User: Which surface of this YugN-like protein from Cohnella does the minibinder cover?

Target: MILENTGLNGLKSDLAHLDESSEKLGFVRWQWEYTRATYDLKLEDRASNNDYYLRISTRAVEGKLENPDAILQIESVYIGRATFPHGLDYESPIPQPILNAATQRAQELKTLLG

Starting binder: DEEIIKKIADTIMKRRSEFNKAVIKVFNEKGEQIRIAGFNSRIRPDVPDKDFYEIVKDFIREYLGDYLSPLMTVEIILKKEN

Here is the predicted structure of the unmutated complex.
């Protein structure tokens, strides 16, 4: 599920600030290379016994990772349900409590990046 | 090349319990670094080894696959962060 109205899409930050801000909210820079990075936040749904990940994808628009001064731009924000053995399911419905929590965390990140 | 991907993944899995952050660098035959990629598995602390192996192979395939050949040298850096 793509979250289009978070206010994060298009925001720019240097790598050091994005890492610090996202870490304060529980995100981890999951995977990266010279030109892109993905930040994940685990959201547990007790009612369904499913785990969901709020995923923020970014691309370097100036410099390269892991230069702390590299400028990353947020490209998309989406939620996936964790599946076995691995990967995320972006097609299954997202429980409303998970969607609400994801929206709140995205808004908090926007505030920290602003 | 799936055989090279498997060799790198096997090497990483030998130290599965010793890290939560990995950086992989690829050097060409002149010794120049042409690729770097990394992951931080702290977000997924309880993944069974079988599933983690697939995560590692998918990561290598996605981020490094086009840069892997028998002529390249690979450096694997494993760290544990609190």
């Amino acid at each position: 599920m793509i979250l289009e109205n978070t206010g994060l899409n298009g925001l720019k930050s240097d790598l050091a600030h994005l890492d610090e801000s996202s870490e304060k909210l529980g995100f981890v820079r999951w995977q990266w290379e010279y030109t892109r990075a993905t930040y994940d936040l685990k959201l547990e749904d007790r009612a369904s016994n499913n785990d969901y990940y709020l995923r923020i994808s970014t691309r370097a628009v100036e410099g390269k990772l892991e230069n702390p001064d590299a400028i990353l731009q947020i490209e998309s924000v989406y939620i996936g349900r964790a599946t076995f053995p691995h990967g995320l399911d972006y097609e299954s419905p997202i429980p409303q409590p998970i969607l609400n929590a994801a929206t709140q965390r995205a808004q908090e990140l926007k505030t920290l990046l602003g | 090349d799936e055989e090279i991907i498997k060799k790198i993944a096997d090497t990483i899995m030998k130290r599965r319990s010793e890290f939560n952050k990995a950086v992989i660098k690829v050097f060409n035959e002149k010794g120049e670094q042409i690729r770097i990629a990394g992951f931080n598995s702290r977000i997924r602390p309880d993944v069974p080894d079988k599933d983690f192996y697939e995560i590692v192979k998918d990561f290598i395939r996605e981020y490094l696959g086009d840069y892997l050949s028998p002529l390249m040298t690979v450096e694997i850096i494993l760290k544990k962060e609190n």

Model: It covers the target's strand from Val28 to Glu33, along with nearby strands and loops. The binder's second strand pairs with it, and a loop and the second helix supply further contacts. Structures and outcomes here are computed, so experiments might show different effects on binding. Each mutant is compared with the reference, the best design so far.

User: Would E62D help or hurt the interaction?

Model: Neither, really, in the prediction. Glu62, in the binder's second helix, forms a salt bridge with target Arg36. The shorter aspartate hardly reaches it, suggesting that this bridge contributes little.

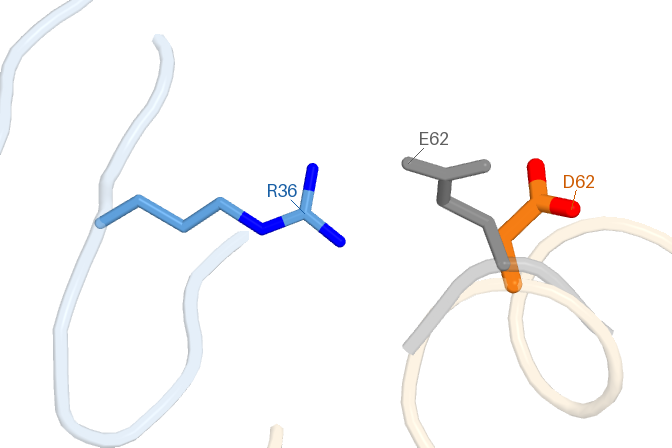
E62D beside target Arg36, with the old side chain gray, the new one orange and target residues blue. Here and below, any dashes link polar atoms that lie close in one sampled model; the text goes by what most predictions agree on, which may be fewer bonds.

User: Does I43P improve on the reference?

Model: No, predicted binding declines sharply. Binder loop residue Ile43 rests against target Val28, Trp30, Asp40, Lys42 and Tyr53. Proline hydrogen-bonds to Tyr53 through its backbone but loses Asp40 and Lys42. Its compact ring probably fills the site less well and constrains the loop.

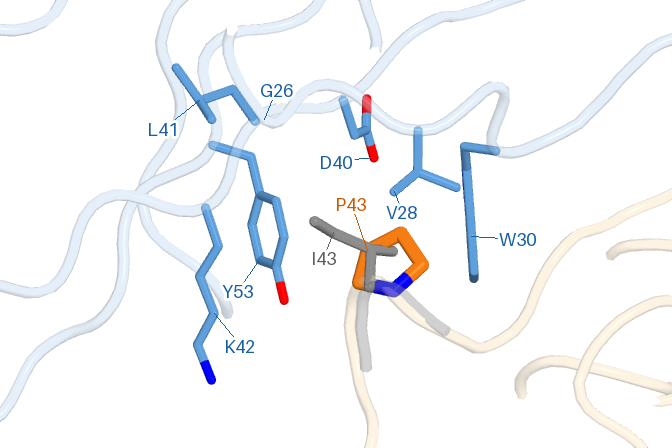
I43P among target Val28, Trp30, Asp40, Lys42 and Tyr53.

User: Does I36F reduce binding?

Model: No, predicted binding holds. Ile36, on the binder's pairing strand, lies against target Trp32 and Tyr34. Phenylalanine also reaches Glu33, Leu65 and Glu66, but binder Val23 and Ala37 lose contacts, perhaps cancelling the gain.

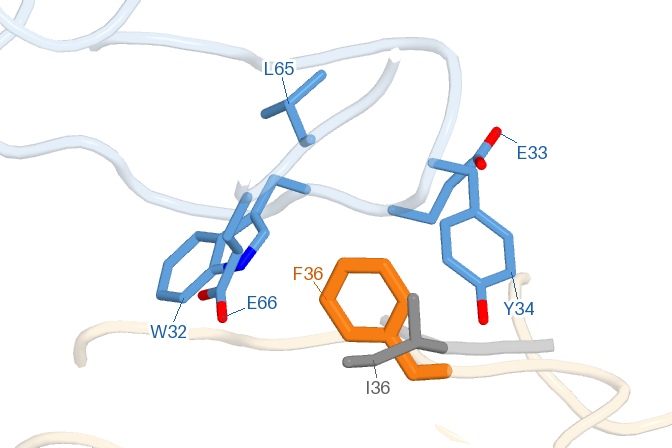
I36F with target Trp32, Glu33, Tyr34, Leu65 and Glu66.

User: Would F59N help or hurt?

Model: It is predicted to hurt badly. Phe59, in the binder's second helix, leans on target Gln31, which asparagine only grazes. Binder Arg35 and Ala37 also stop packing against target Glu33, so the ring may support the surrounding interface.

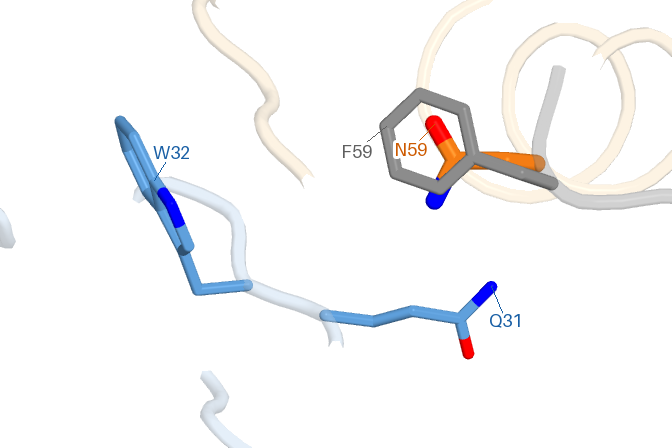
F59N near target Gln31 and Trp32.

User: Does the D51E mutant bind better than the reference?

Model: No, the two are on a par in the model. Asp51, in the same binder helix, touches target Pro85. Glutamate keeps the charge and extends to His86, while binder Val23 loses target Trp32, with no net benefit.

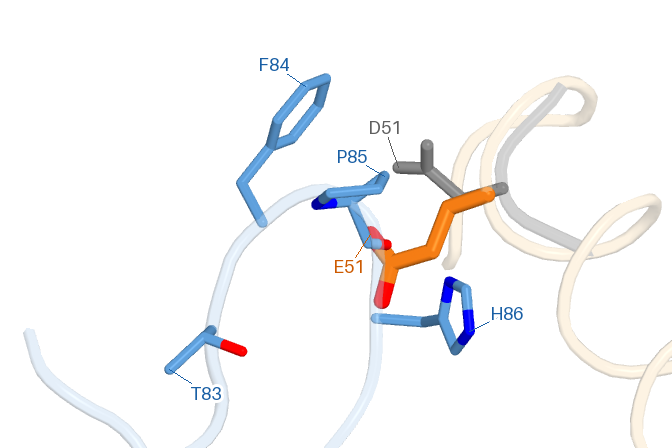
D51E beside the target loop from Thr83 to His86.

User: Does G38R weaken binding?

Model: Yes, the prediction is far worse. Binder Gly38 hydrogen-bonds backbone to backbone with target Trp32. Arginine may crowd this close pairing, though the mutant's placement is too uncertain to read contacts from.

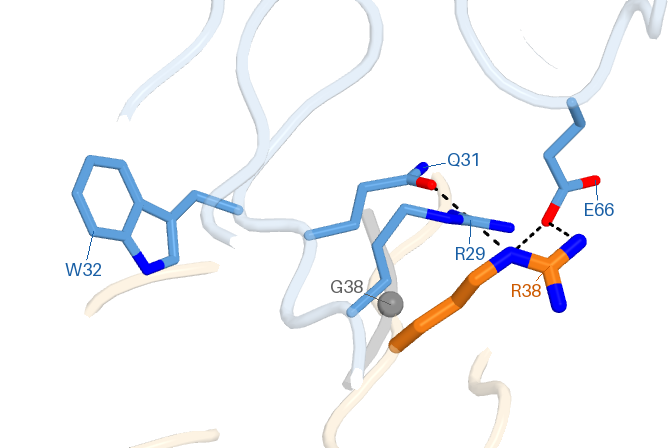
G38R with target Arg29, Gln31, Trp32 and Glu66.

User: Would R42E help or hurt?

Model: Hurt, according to the model. Arg42, in the binder's loop, only brushes target Glu23, Phe27 and Val28. Glutamate makes no stable contact, and binder Arg44 loses its salt bridge to target Asp40. A negative charge near Glu23 may unsettle the loop.

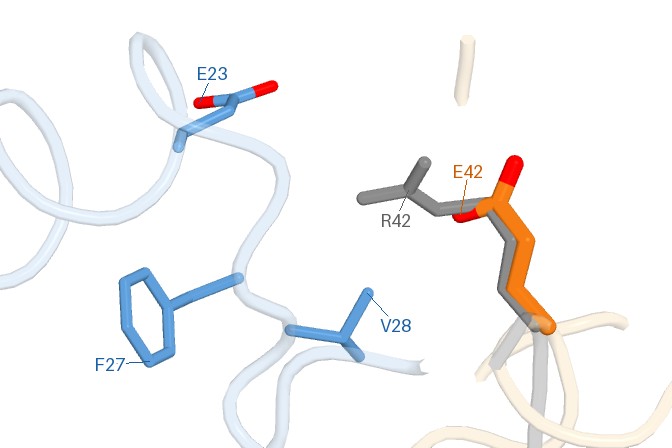
R42E near target Glu23, Phe27 and Val28.

User: Is G38Y an improvement on the reference?

Model: No, computed binding falls steeply. Where binder Gly38 pairs with target Trp32, tyrosine leaves no reliable bound arrangement. Its ring plausibly has no room.

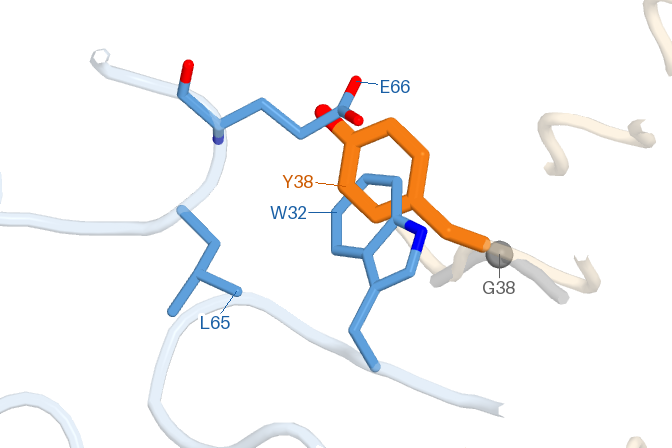
G38Y laid onto the reference's pose, with target Trp32, Leu65 and Glu66.

User: Does I34V reduce binding?

Model: No, it is expected to hold. On the binder's pairing strand, both Ile34 and the smaller valine merely skim target Tyr34, so the missing methyl group probably matters little.

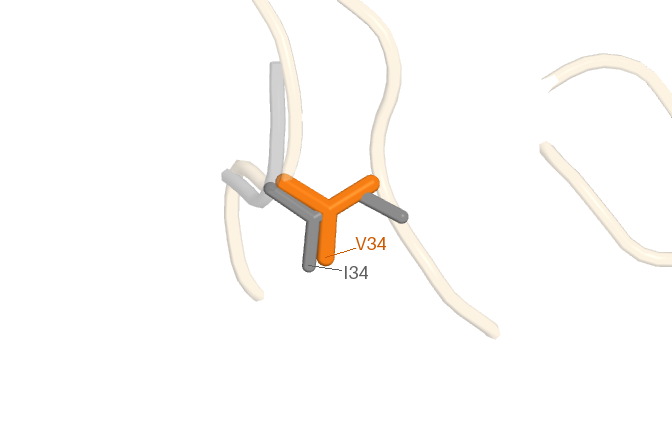
I34V, with no target residue close enough to be drawn.

User: Would G38S help or hurt?

Model: It hurts greatly in the prediction. Even serine gives no trustworthy placement. With arginine and tyrosine faring similarly, binder position 38 seems to need glycine, either for clearance beside target Trp32 or for its backbone flexibility.

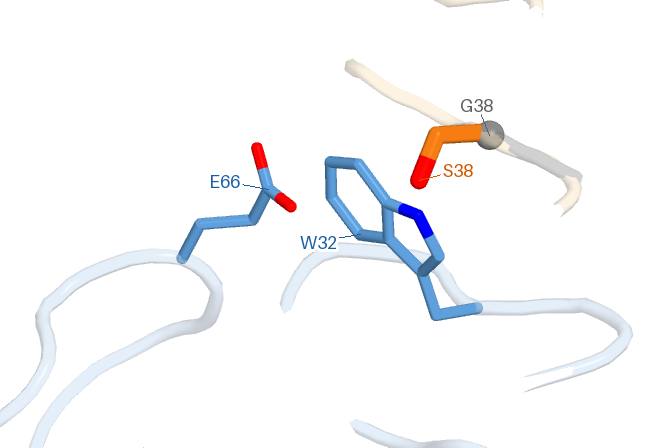
G38S laid onto the reference's pose, with target Trp32 and Glu66.

User: Compared with the reference, does R44Q improve binding?

Model: No, predicted binding is about level. Binder loop residue Arg44 packs against target Trp30 and Tyr53 and pairs with Asp40, but sits near the positive Arg55. Glutamine gives up those contacts and touches Phe84. Relief from repulsion, plus new contacts with the target's Phe84 and Pro85, may offset the losses.

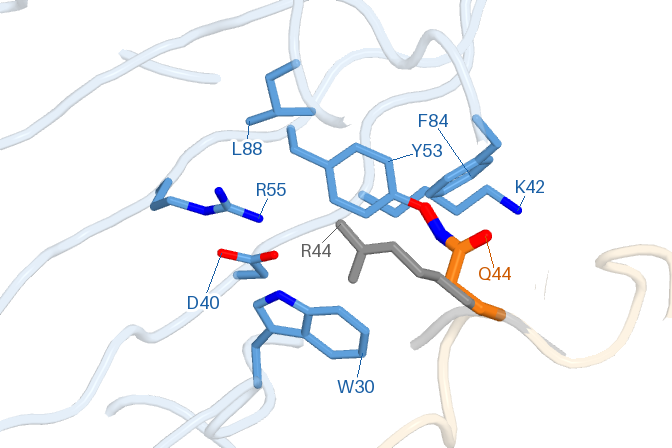
R44Q among target Trp30, Asp40, Tyr53, Arg55 and Phe84.

User: Does N40V reduce binding?

Model: Yes, by a large predicted margin. Like Asn40 on the binder's pairing strand, valine touches target Val28 and bonds to the backbone of Trp30. Binder Arg44 loses its bridge to target Asp40, but R44Q tolerates that, so the contacts don't explain the drop.

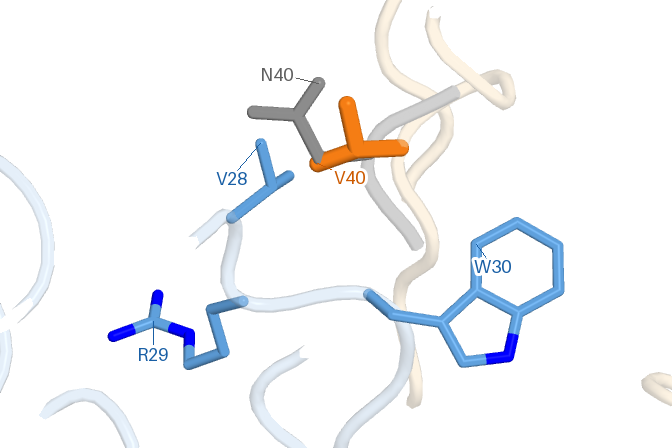
N40V beside target Val28, Arg29 and Trp30.

User: Would A37V help or hurt?

Model: The model says hurt. Ala37, on the same binder strand, sits against target Glu33. Valine makes only glancing contact with Trp32 and Glu33, and binder Val23 loses Trp32. The branched side chain may prevent a snug approach.

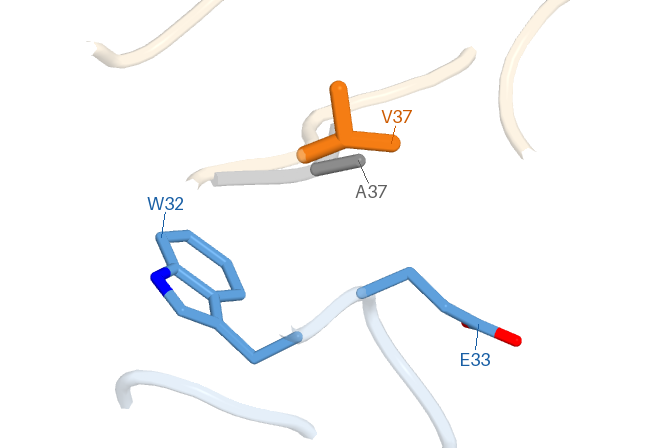
A37V with target Trp32 and Glu33.

User: Does R44Y bind better than the reference?

Model: Yes, predicted binding improves. Tyrosine keeps arginine's packing against target Trp30 and Tyr53, adds Phe84, and hydrogen-bonds to both Asp40 and Arg55, although the binder's helix loses contact with target His86. Glutamine also removes the positive charge without a gain, so the benefit probably involves the ring and its hydroxyl. This mutant becomes the reference.

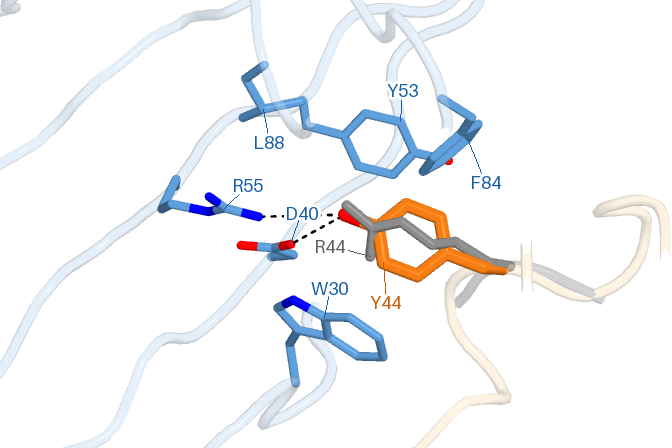
R44Y among target Trp30, Asp40, Tyr53, Arg55 and Phe84.

User: Does F59Y reduce binding?

Model: Yes, modelled binding drops heavily. Tyrosine still lies against target Gln31, as phenylalanine does, but binder Tyr63 loses its hydrogen bond to Gln31 and its contact with target Arg36. The added hydroxyl may disturb a close, nonpolar fit.

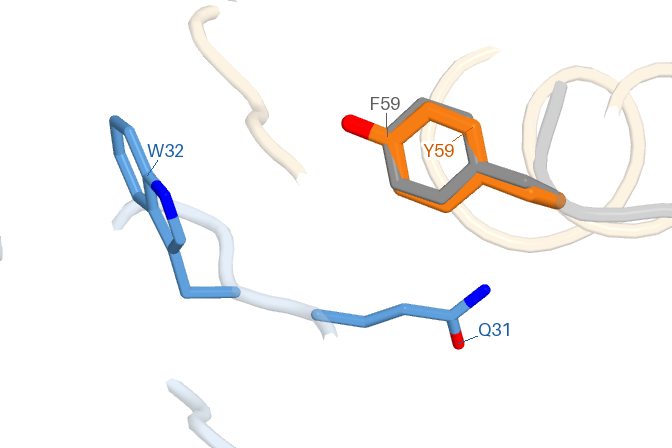
F59Y near target Gln31 and Trp32.

User: With Tyr44 in the binder, would F59N help or hurt?

Model: It again hurts severely in the prediction. Asparagine keeps the contact with target Gln31 this time, yet binder Arg35 and Ala37 still lose their packing on target Glu33. Touching Gln31 is apparently not enough.

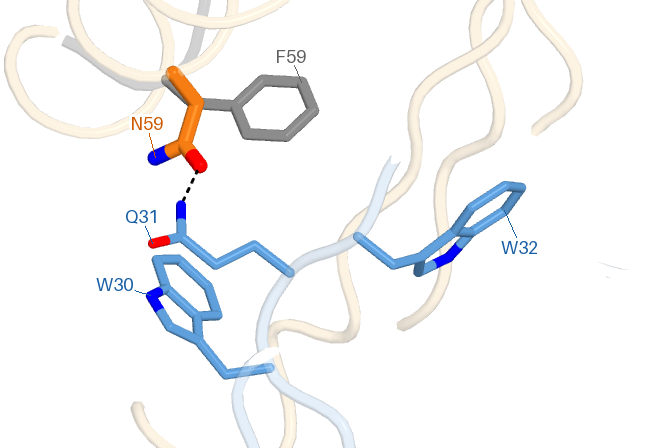
F59N near target Trp30, Gln31 and Trp32.

User: Does F59E improve on the reference?

Model: No, predicted binding declines greatly. Glutamate touches target Trp30 instead of Gln31. The same packing on Glu33 disappears, as does binder Glu62's bridge to target Arg36. Every replacement tried here adds polarity and changes shape, suggesting that phenylalanine's fit holds the binder's helix and strand in position.

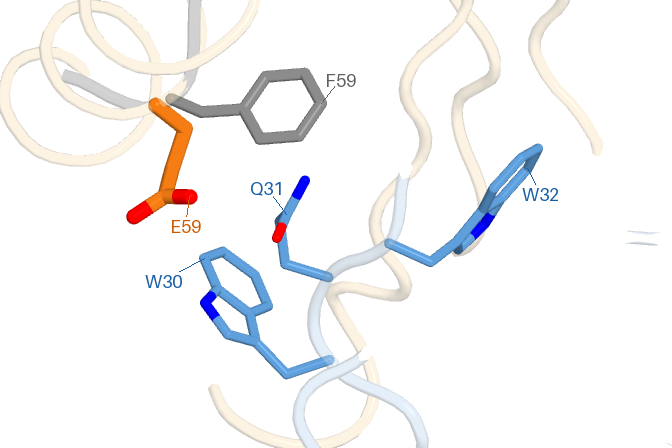
F59E near target Trp30, Gln31 and Trp32.

User: Does R35Q reduce binding?

Model: No, it increases predicted binding. Arg35, on the binder's pairing strand, forms a salt bridge with target Glu33 but lies near target Arg36. Neutral glutamine hydrogen-bonds to Glu33, probably keeping a useful link without the repulsion. This replacement is carried forward.

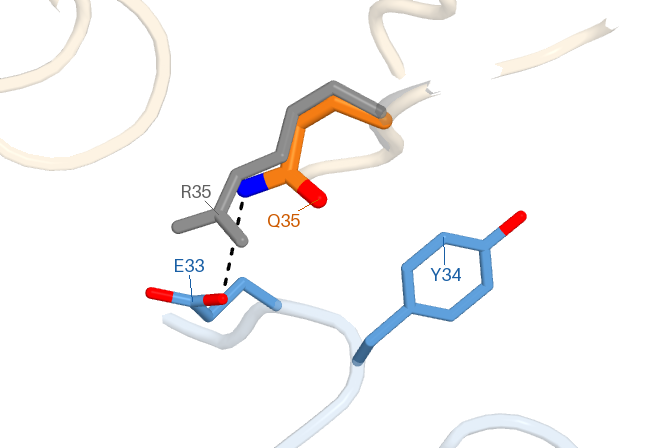
R35Q beside target Glu33 and Tyr34.

User: Which design is best overall?

Model: The one carrying R44Y and R35Q. It is predicted to bind better than the start, and its interface is modelled with confidence.

Final binder: DEEIIKKIADTIMKRRSEFNKAVIKVFNEKGEQIQIAGFNSRIYPDVPDKDFYEIVKDFIREYLGDYLSPLMTVEIILKKEN

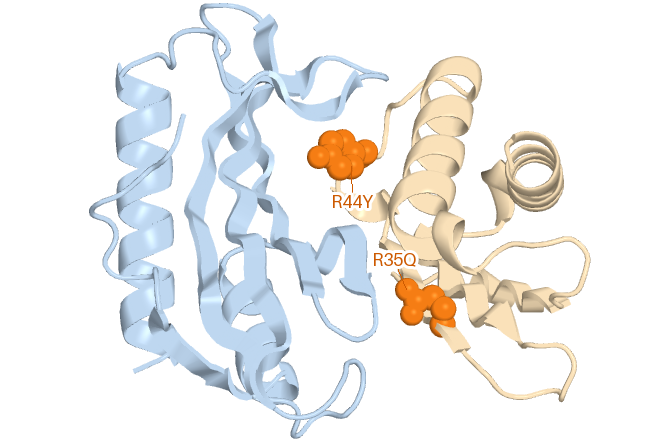
The final complex, with the target pale blue, the binder pale orange and the changed side chains as orange spheres.

User: What does this target want from a binder?

Model: The predictions favor a strand paired closely with the backbone of target Trp30 and Trp32, keeping binder Gly38, the small Ala37 and Asn40. In the binder's loop, they favor a branched hydrophobic Ile43 against target Val28, Trp30 and Tyr53, and an aromatic, hydrogen-bonding Tyr44 reaching target Asp40, Arg55 and Phe84. The binder's helix does best with the nonpolar ring of Phe59 against target Gln31.

Where the target has acidic and basic residues side by side, neutral groups that keep hydrogen bonds, as binder Gln35 and Tyr44 do, fare better than arginine. Binder positions 34, 36, 51 and 62 tolerate the conservative replacements tried. The predictions argue against any side chain at binder position 38, valine at 37 or 40, glutamate at 42, proline at 43 and polar groups at 59.